# Fitting a minibinder to CbpM, edit by edit

A phenylalanine is the lone aromatic residue in this site on CbpM, a chaperone modulator from Pseudoalteromonas. It sits at the end of a helix, just before a short loop and a second helix lined with leucines. Aspartates lie toward one end of this largely hydrophobic strip, and an arginine toward the other.

The target: MQIIVTQKEDLLTSTELCLSSDINEAILYELVEHSIAVPIEGKHVAEWKFTVSAVTLVKKAARIQHDFSLDWSAIALILQLLNERDELILENEMLKRHLSRFNHLE

The starting design, a 90-residue helical minibinder: SSSSEEKKELLREIAEVAKDPSLTDAAAAVVILVGVGENGKPTEKVFKFLEKAGYDVEEIKELLKSLSSLEVARIMLEELKEELKAREKQ

Predicted starting complex, target first:
Amino acid sequence: MQIIVTQKEDLLTSTELCLSSDINEAILYELVEHSIAVPIEGKHVAEWKFTVSAVTLVKKAARIQHDFSLDWSAIALILQLLNERDELILENEMLKRHLSRFNHLE
Amino acid sequence: SSSSEEKKELLREIAEVAKDPSLTDAAAAVVILVGVGENGKPTEKVFKFLEKAGYDVEEIKELLKSLSSLEVARIMLEELKEELKAREKQ
Repeated sequence: MQIIVTQKEDLLTSTELCLSSDINEAILYELVEHSIAVPIEGKHVAEWKFTVSAVTLVKKAARIQHDFSLDWSAIALILQLLNERDELILENEMLKRHLSRFNHLE
Repeated sequence: SSSSEEKKELLREIAEVAKDPSLTDAAAAVVILVGVGENGKPTEKVFKFLEKAGYDVEEIKELLKSLSSLEVARIMLEELKEELKAREKQ
């Protein structure tokens, strides 16, 4: 019988995410309620698990809240919009690097 | 009360315009102004973001002399809607 071992990325508990992001549990509840932090498993805060990428998003949300004093619904939309913009910028930068190589061969 | 409902409606309308990726930065700037709302003046960080998003900060400051941040955000949203319409004709 062959057992296939699937490697997963390290997952963070709610406590680990709060410690890593320098937030408290009350803020974590707000972030989950507004879908800024999305647990990949668990029904309750004690069971929630997050990917490591959630740390970056949570820190960004906290910084925006601190800098602009916005409510969480506005922060959620800003984060969505900025993420989509950043993906487009990365694609454009890769295209510019490819075009620059062609211009070098004049 | 009415301010809270206007804020929610603005956020919904902005999300629809922002489905066009080319308008993402401009839409984010409008969201920031909605989030500032009636409770305070936009900070220097807000104005820097508006400038990076392509807005004429001096024009916005002039509007804010007689209008609230929510009223200015409505004006900016209506301009984004017109821009979206223009792009659909291409």

Every structure and binding effect here is a computer prediction, with nothing measured. The starting design has no reliable modelled position on CbpM, and it serves as the current lead until a mutant beats it. All edits are to the binder.

## T24I/K89A

With T24I/K89A, predicted binding is greatly improved. The binder now docks convincingly, with I24, on its second helix, against target L81, E84 and R85. Trading threonine's hydroxyl for more hydrocarbon plausibly suits the leucine and the carbon stems of the charged residues. A89, on the last helix, makes no lasting contact, so I24 is the likelier cause, though the edits are not tested separately. This mutant becomes the current lead.

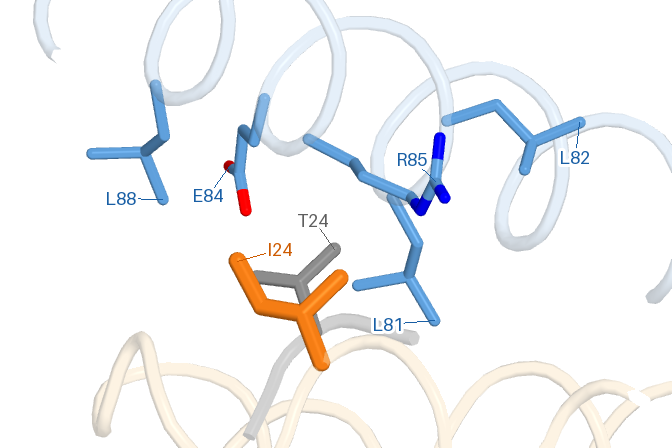
T24I beside target L81, L82, E84, R85 and L88, with the old side chain in gray, the new one in orange and target residues in blue. Throughout, dashed lines are the polar contacts of just the one model drawn; the description keeps to bonds found in a majority of the models.

## I24L/K45E/F49M

The combination I24L/K45E/F49M is predicted to be harmful. L24 keeps isoleucine's partners, and M49 rests on target F68 as the phenylalanine did. The clearest change is on the binder's third helix, where K45 formed a salt bridge with target D67. E45 still touches D67 and F68, but now sets an acid beside an acid, a likely reason for the loss.

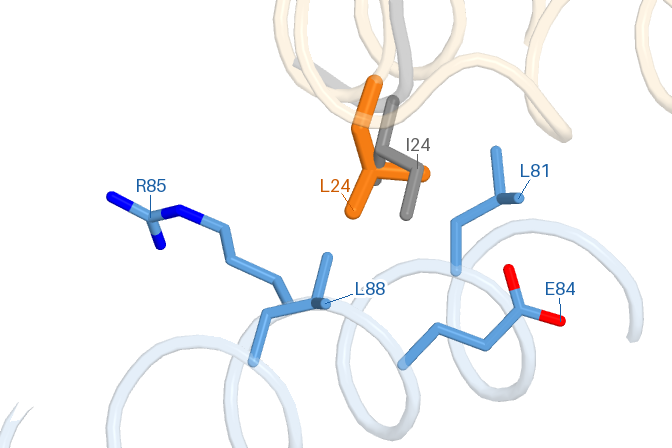
I24L with target L81, E84, R85 and L88.

## I24T/A27S

Predicted binding is sharply reduced by I24T/A27S. The binder no longer has a dependable placement. Position 24 gives up its hydrophobic contact with target L81, E84 and R85, while A27, which grazed L81, gains a hydroxyl. Both edits bring polar groups toward a leucine. The result fits a role for I24, although serine may share the blame.

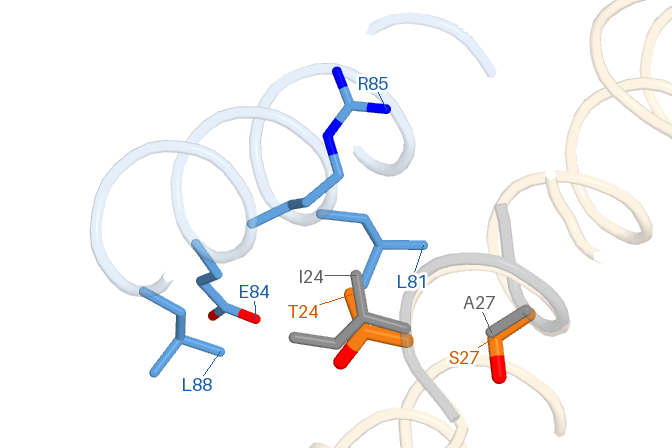
I24T and A27S near target L81, E84, R85 and L88.

## A27V

A27V alone is predicted to be very harmful. Alanine only brushed target L81, which might suggest a gap to fill, yet with valine no credible complex emerges. The branched side chain may crowd the interface or disturb the binder's own second helix. A light contact does not always mean spare room.

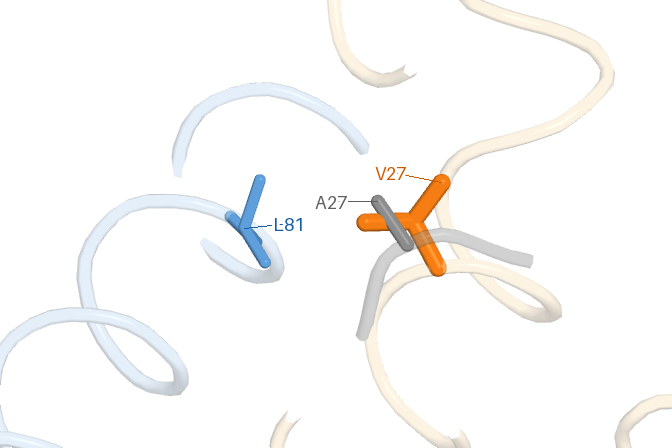
A27V next to target L81.

## K45T/F49Y

For K45T/F49Y, predicted binding is reduced. Y49 stays on target F68 and T45 still lies against target D67 and F68, but the salt bridge to D67 is gone. Since a neutral replacement also accompanies a decline, lysine's positive charge probably has value of its own. Tyrosine's added hydroxyl could contribute too.

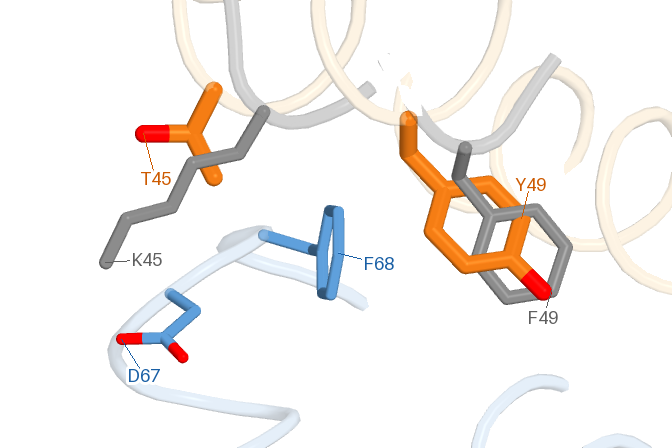
K45T and F49Y with target D67 and F68.

## D25W

D25W is predicted to be harmful. The aspartate, on the binder's second helix, paired with target R85. Tryptophan lies against R85 and also reaches target L82, but cannot form a salt bridge. At this end of the strip, a matching charge appears to be worth more than extra hydrophobic surface.

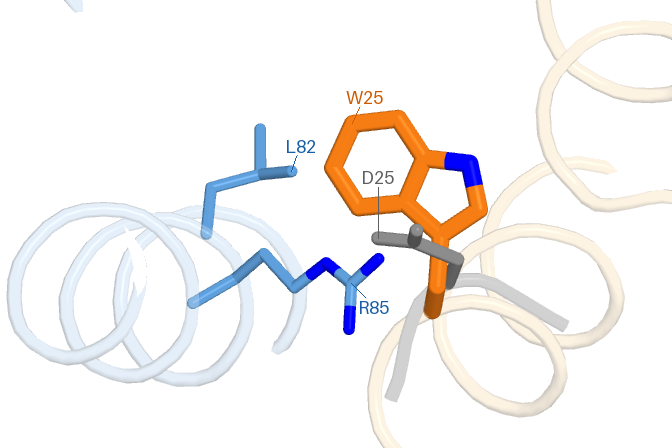
D25W beside target L82 and R85.

## L11S/D25N

Under L11S/D25N, predicted binding is heavily reduced. The model can no longer place the binder with any certainty. L11, on the first helix, covered target S73, A74 and L77, and serine is too short and polar to do the same. Asparagine keeps D25's shape but removes the charge that paired with target R85. Either loss could be responsible.

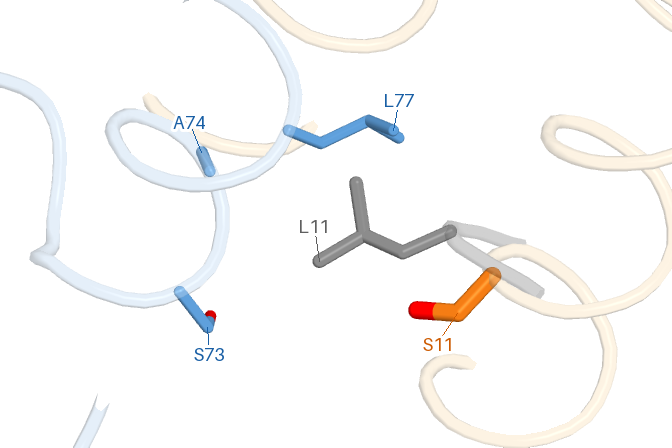
L11S, with the mutant laid onto the earlier design's pose, near target S73, A74 and L77.

## G35S/F49Y

The pair G35S/F49Y is predicted to be harmful. G35, on the second helix, skimmed target S69, L70, D71 and A74, whereas serine presses on L70. Y49 leaves target F68 and only grazes target L82. Packing is also lost between binder K7, L11 and K45 and target D71, S73 and F68, respectively. Even a small side chain may push the binder away from the target's loop, though F49Y clouds that inference.

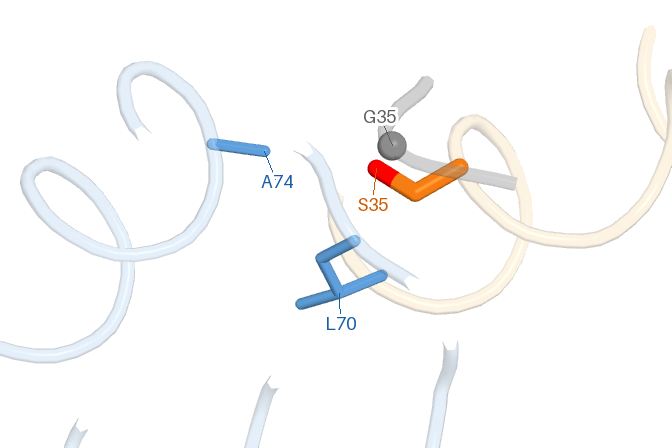
G35S with target L70 and A74.

## V31A

Predicted binding is improved by V31A. Valine, midway along the second helix, sat firmly on target A74, L77 and I78. Alanine touches these only lightly, along with target L81, and binder K7 and L11 lose packing on target D71 and S73. The thinner contacts do not explain the gain, though a smaller residue might let the helices settle more comfortably. V31A joins the current lead.

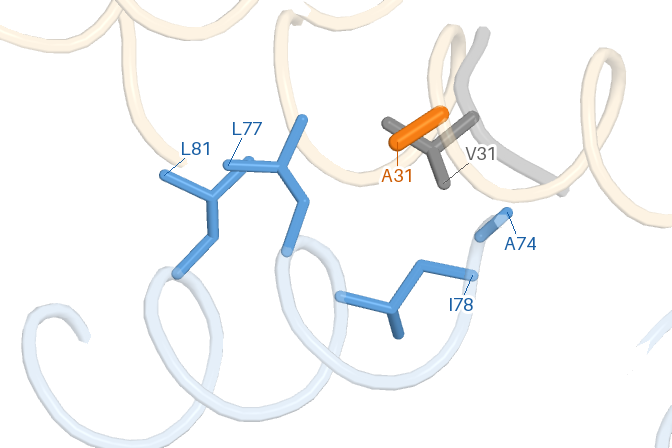
V31A among target A74, L77, I78 and L81.

## K7H/A28I/I32M

Together, K7H/A28I/I32M are predicted to be helpful. On the second helix, A28 reached only target L81, while I28 spans target I78, L81 and L82. Flexible M32 keeps target F68 and exchanges I78 for L70. On the first helix, H7 replaces lysine's salt bridge to target D71 with a hydrogen bond.

Binder L11 regains target S73. Binder F49 loses target F68 and L82, and D25 stops packing on target R85 but keeps its salt bridge. Fuller hydrophobic coverage is a reasonable explanation, although no edit can be credited alone. All three pass into the current lead.

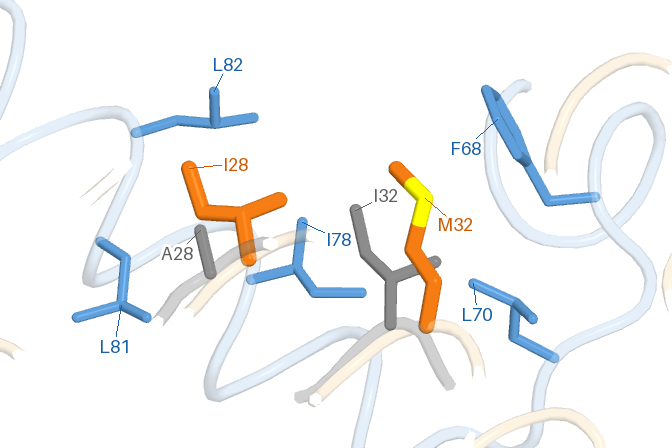
I32M and A28I with target F68, L70, I78, L81 and L82.

## A15K/V36F/K45Y

With A15K/V36F/K45Y, predicted binding is much reduced. K15 leans on target L77, which alanine just touched, bringing a charge near a hydrophobic surface. F36 turns valine's faint contact with target S69 and L70 into packing on F68 and L70, and binder M32 loses L70, perhaps displaced. Y45 keeps F68 but abandons target D67 and the salt bridge. Binder H7 gains packing on target D71, but the added contacts apparently fail to compensate.

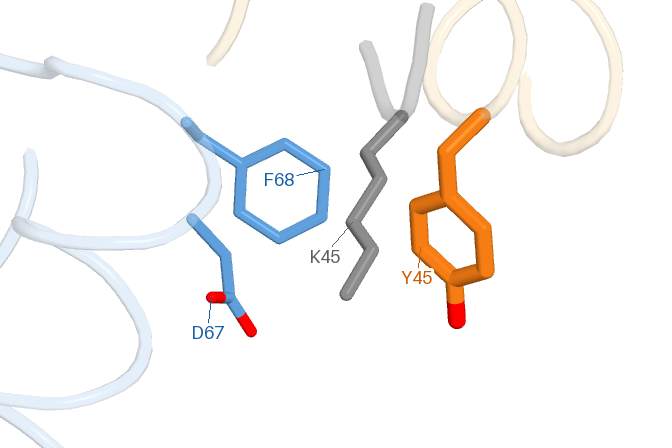
K45Y beside target D67 and F68.

## A15Y/G35L/T43Y

A15Y/G35L/T43Y is predicted to be severely harmful. No trustworthy docking survives. In the current lead, G35 lies close enough for a backbone-to-backbone hydrogen bond with target D71. T43, in a binder loop, hydrogen-bonds to the backbone of target D67 and rests on F68, while A15 grazes target L77. Every replacement is much larger, so crowding seems likely, though its source is unresolved.

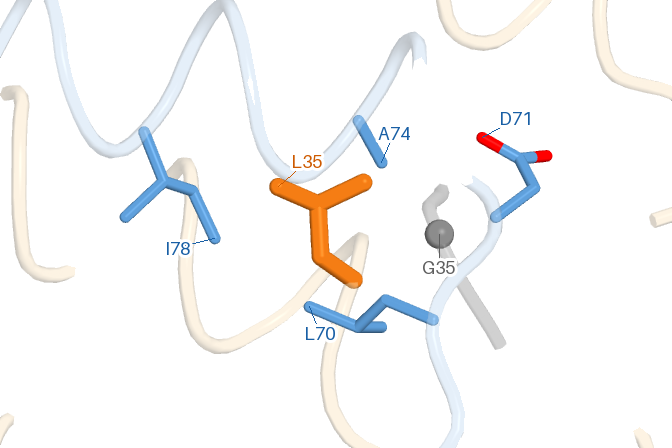
G35L near target L70, D71, A74 and I78.

## I14M/P21G/A31K

Predicted binding is strongly reduced with I14M/P21G/A31K. M14, on the first helix, loses isoleucine's hold on target L77, and G21 hardly reaches target L88, where proline sat. K31 swaps alanine's snug contact with target I78 for glancing ones with A74, L77 and I78, putting a charge in hydrophobic surroundings. The binder shifts, breaking H7's hydrogen bond to target D71 and L11's contact with target S73. Any of the edits could drive the move.

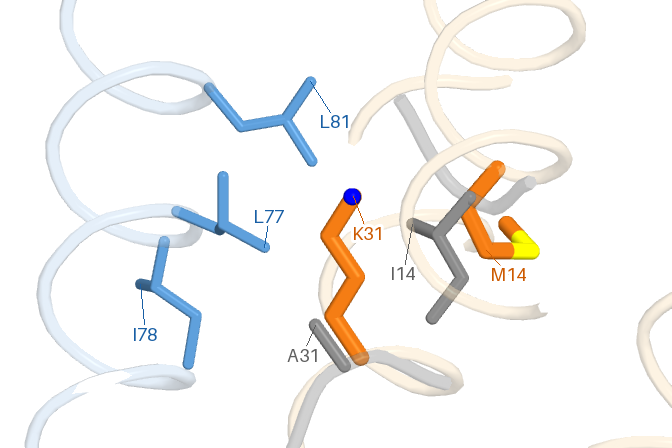
A31K and I14M with target L77, I78 and L81.

## E6A/K52R

E6A/K52R is predicted to be harmless, though it brings no real gain. Neither position, on the first and third helices respectively, touches CbpM consistently before or after, which probably explains the indifference. The current lead stays as it is.

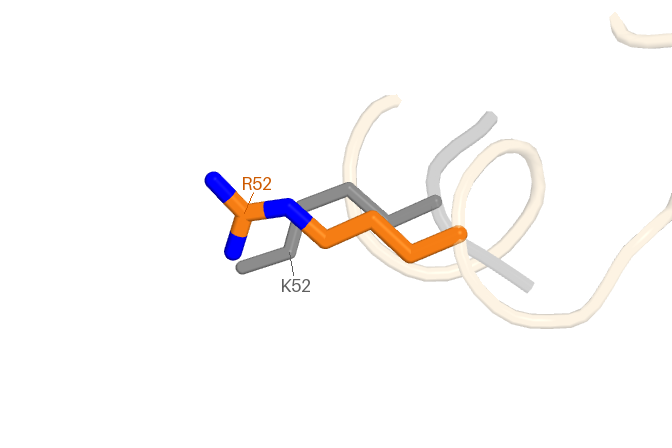
K52R, with no target residue close enough to be drawn.

## A31L/V34L

For A31L/V34L, predicted binding is reduced. L34 grazes target D71 just as valine did. L31 adds target L77 to alanine's contact with I78, and binder A15 also closes on L77. However, binder L11 loses target A74 and L77, and I14 loses L77. The larger residue at 31 may be wedging the first helix out of place, consistent with alanine outdoing valine there.

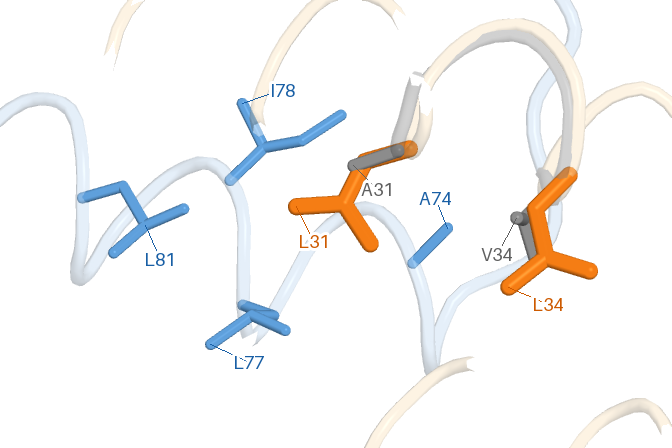
A31L and V34L near target A74, L77, I78 and L81.

## H7N/M32W/T43L

The edits H7N/M32W/T43L are predicted to be highly harmful. W32 adds target I64 and I78 to methionine's partners, F68 and L70, but polar links break around it. N7 no longer engages target D71. L43 keeps F68 but has no hydroxyl for the backbone of target D67, and binder K45 loses its packing and salt bridge with D67. These losses likely outweigh the extra hydrophobic contact.

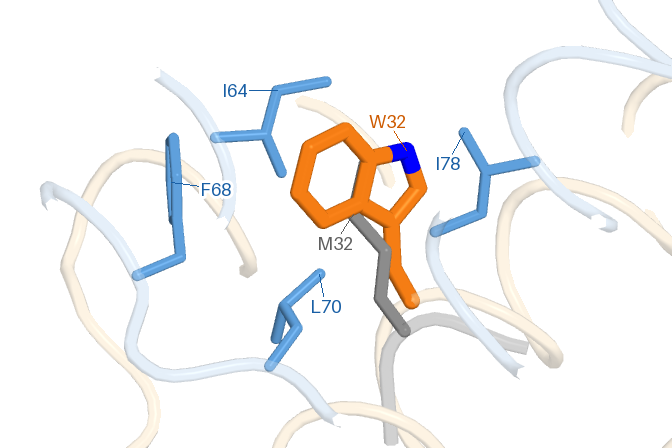
M32W among target I64, F68, L70 and I78.

## L11I/V46T

L11I/V46T leaves predicted binding essentially unchanged. I11 lets go of target S73 but still covers A74 and L77, which may be the more important part of leucine's job. On the third helix, T46 touches target F68 more lightly than valine did. Both swaps preserve size and seem tolerated, but neither is kept.

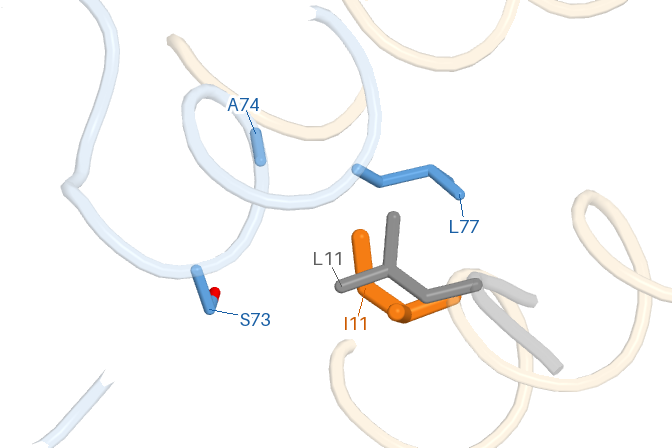
L11I with target S73, A74 and L77.

## D25R/A27I/A31Y

With D25R/A27I/A31Y, predicted binding is drastically reduced. The binder has no believable position on CbpM. R25 puts a positive charge where aspartate paired with target R85. I27 and Y31 add bulk where alanines met target L81 and I78. Repulsion and crowding are both plausible, and each edit echoes an earlier setback at its position.

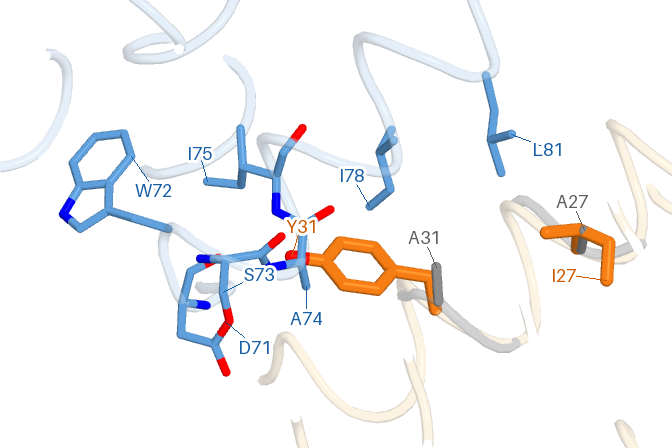
A31Y and A27I, with the mutant laid onto the earlier design's pose, near target D71, W72, S73, A74, I75, I78 and L81.

## K8A

Predicted binding is about unchanged by K8A. Although position 8 neighbors binder H7 on the first helix, neither lysine nor alanine makes a persistent contact with CbpM, so the side chain seems to matter little. The edit is not carried forward.

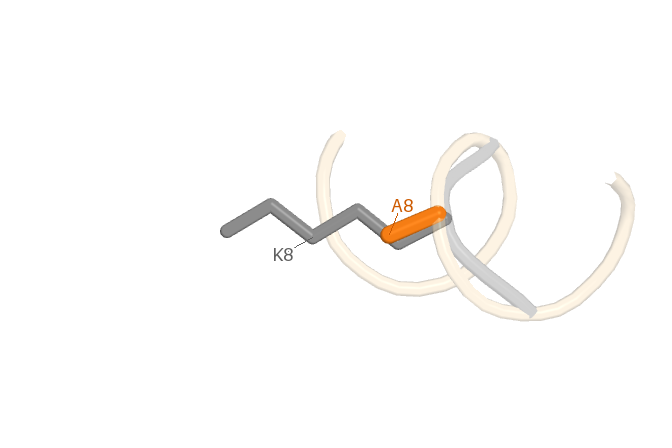
K8A, with no target residue near enough to be drawn.

## The best design

The best design carries K7H/T24I/A28I/V31A/I32M/K89A. Its predicted binding is greatly improved over the start, and its interface is modelled with confidence.

Its sequence: SSSSEEHKELLREIAEVAKDPSLIDAAIAVAMLVGVGENGKPTEKVFKFLEKAGYDVEEIKELLKSLSSLEVARIMLEELKEELKAREAQ

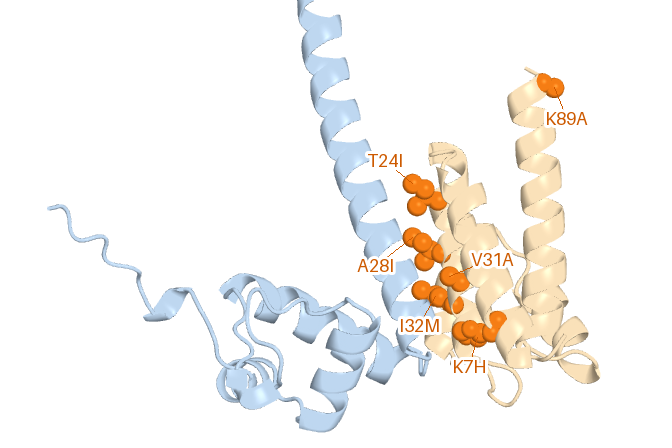
The whole final complex, with the target in pale blue, the binder in pale orange and side chains that differ from the start as orange spheres.

## What CbpM wants from a binder

The predictions favor medium-sized hydrophobic residues along the target's leucine-rich helix. Binder I24 meets target L81 and R85, I28 covers I78, L81 and L82, and P21 rests on L88. From the first helix, binder L11 (or isoleucine) and I14 share target L77, while A18 meets L81. Binder M32, T43, K45 and V46 gather around target F68.

They also favor small residues where the chains approach closely: alanine at binder positions 27 and 31, and glycine at 35, whose backbone bonds to that of target D71.

At the ends of the strip, the favored designs keep matching polar partners. Binder D25 pairs with target R85, and K45 with target D67. Binder T43 hydrogen-bonds to the D67 backbone, and H7 to target D71.

Many of these preferences are inferred from combined edits. Taken together, the predictions argue against enlarging the small residues, making the hydrophobic face polar, removing or reversing the paired charges, and trading polar links for aromatic bulk.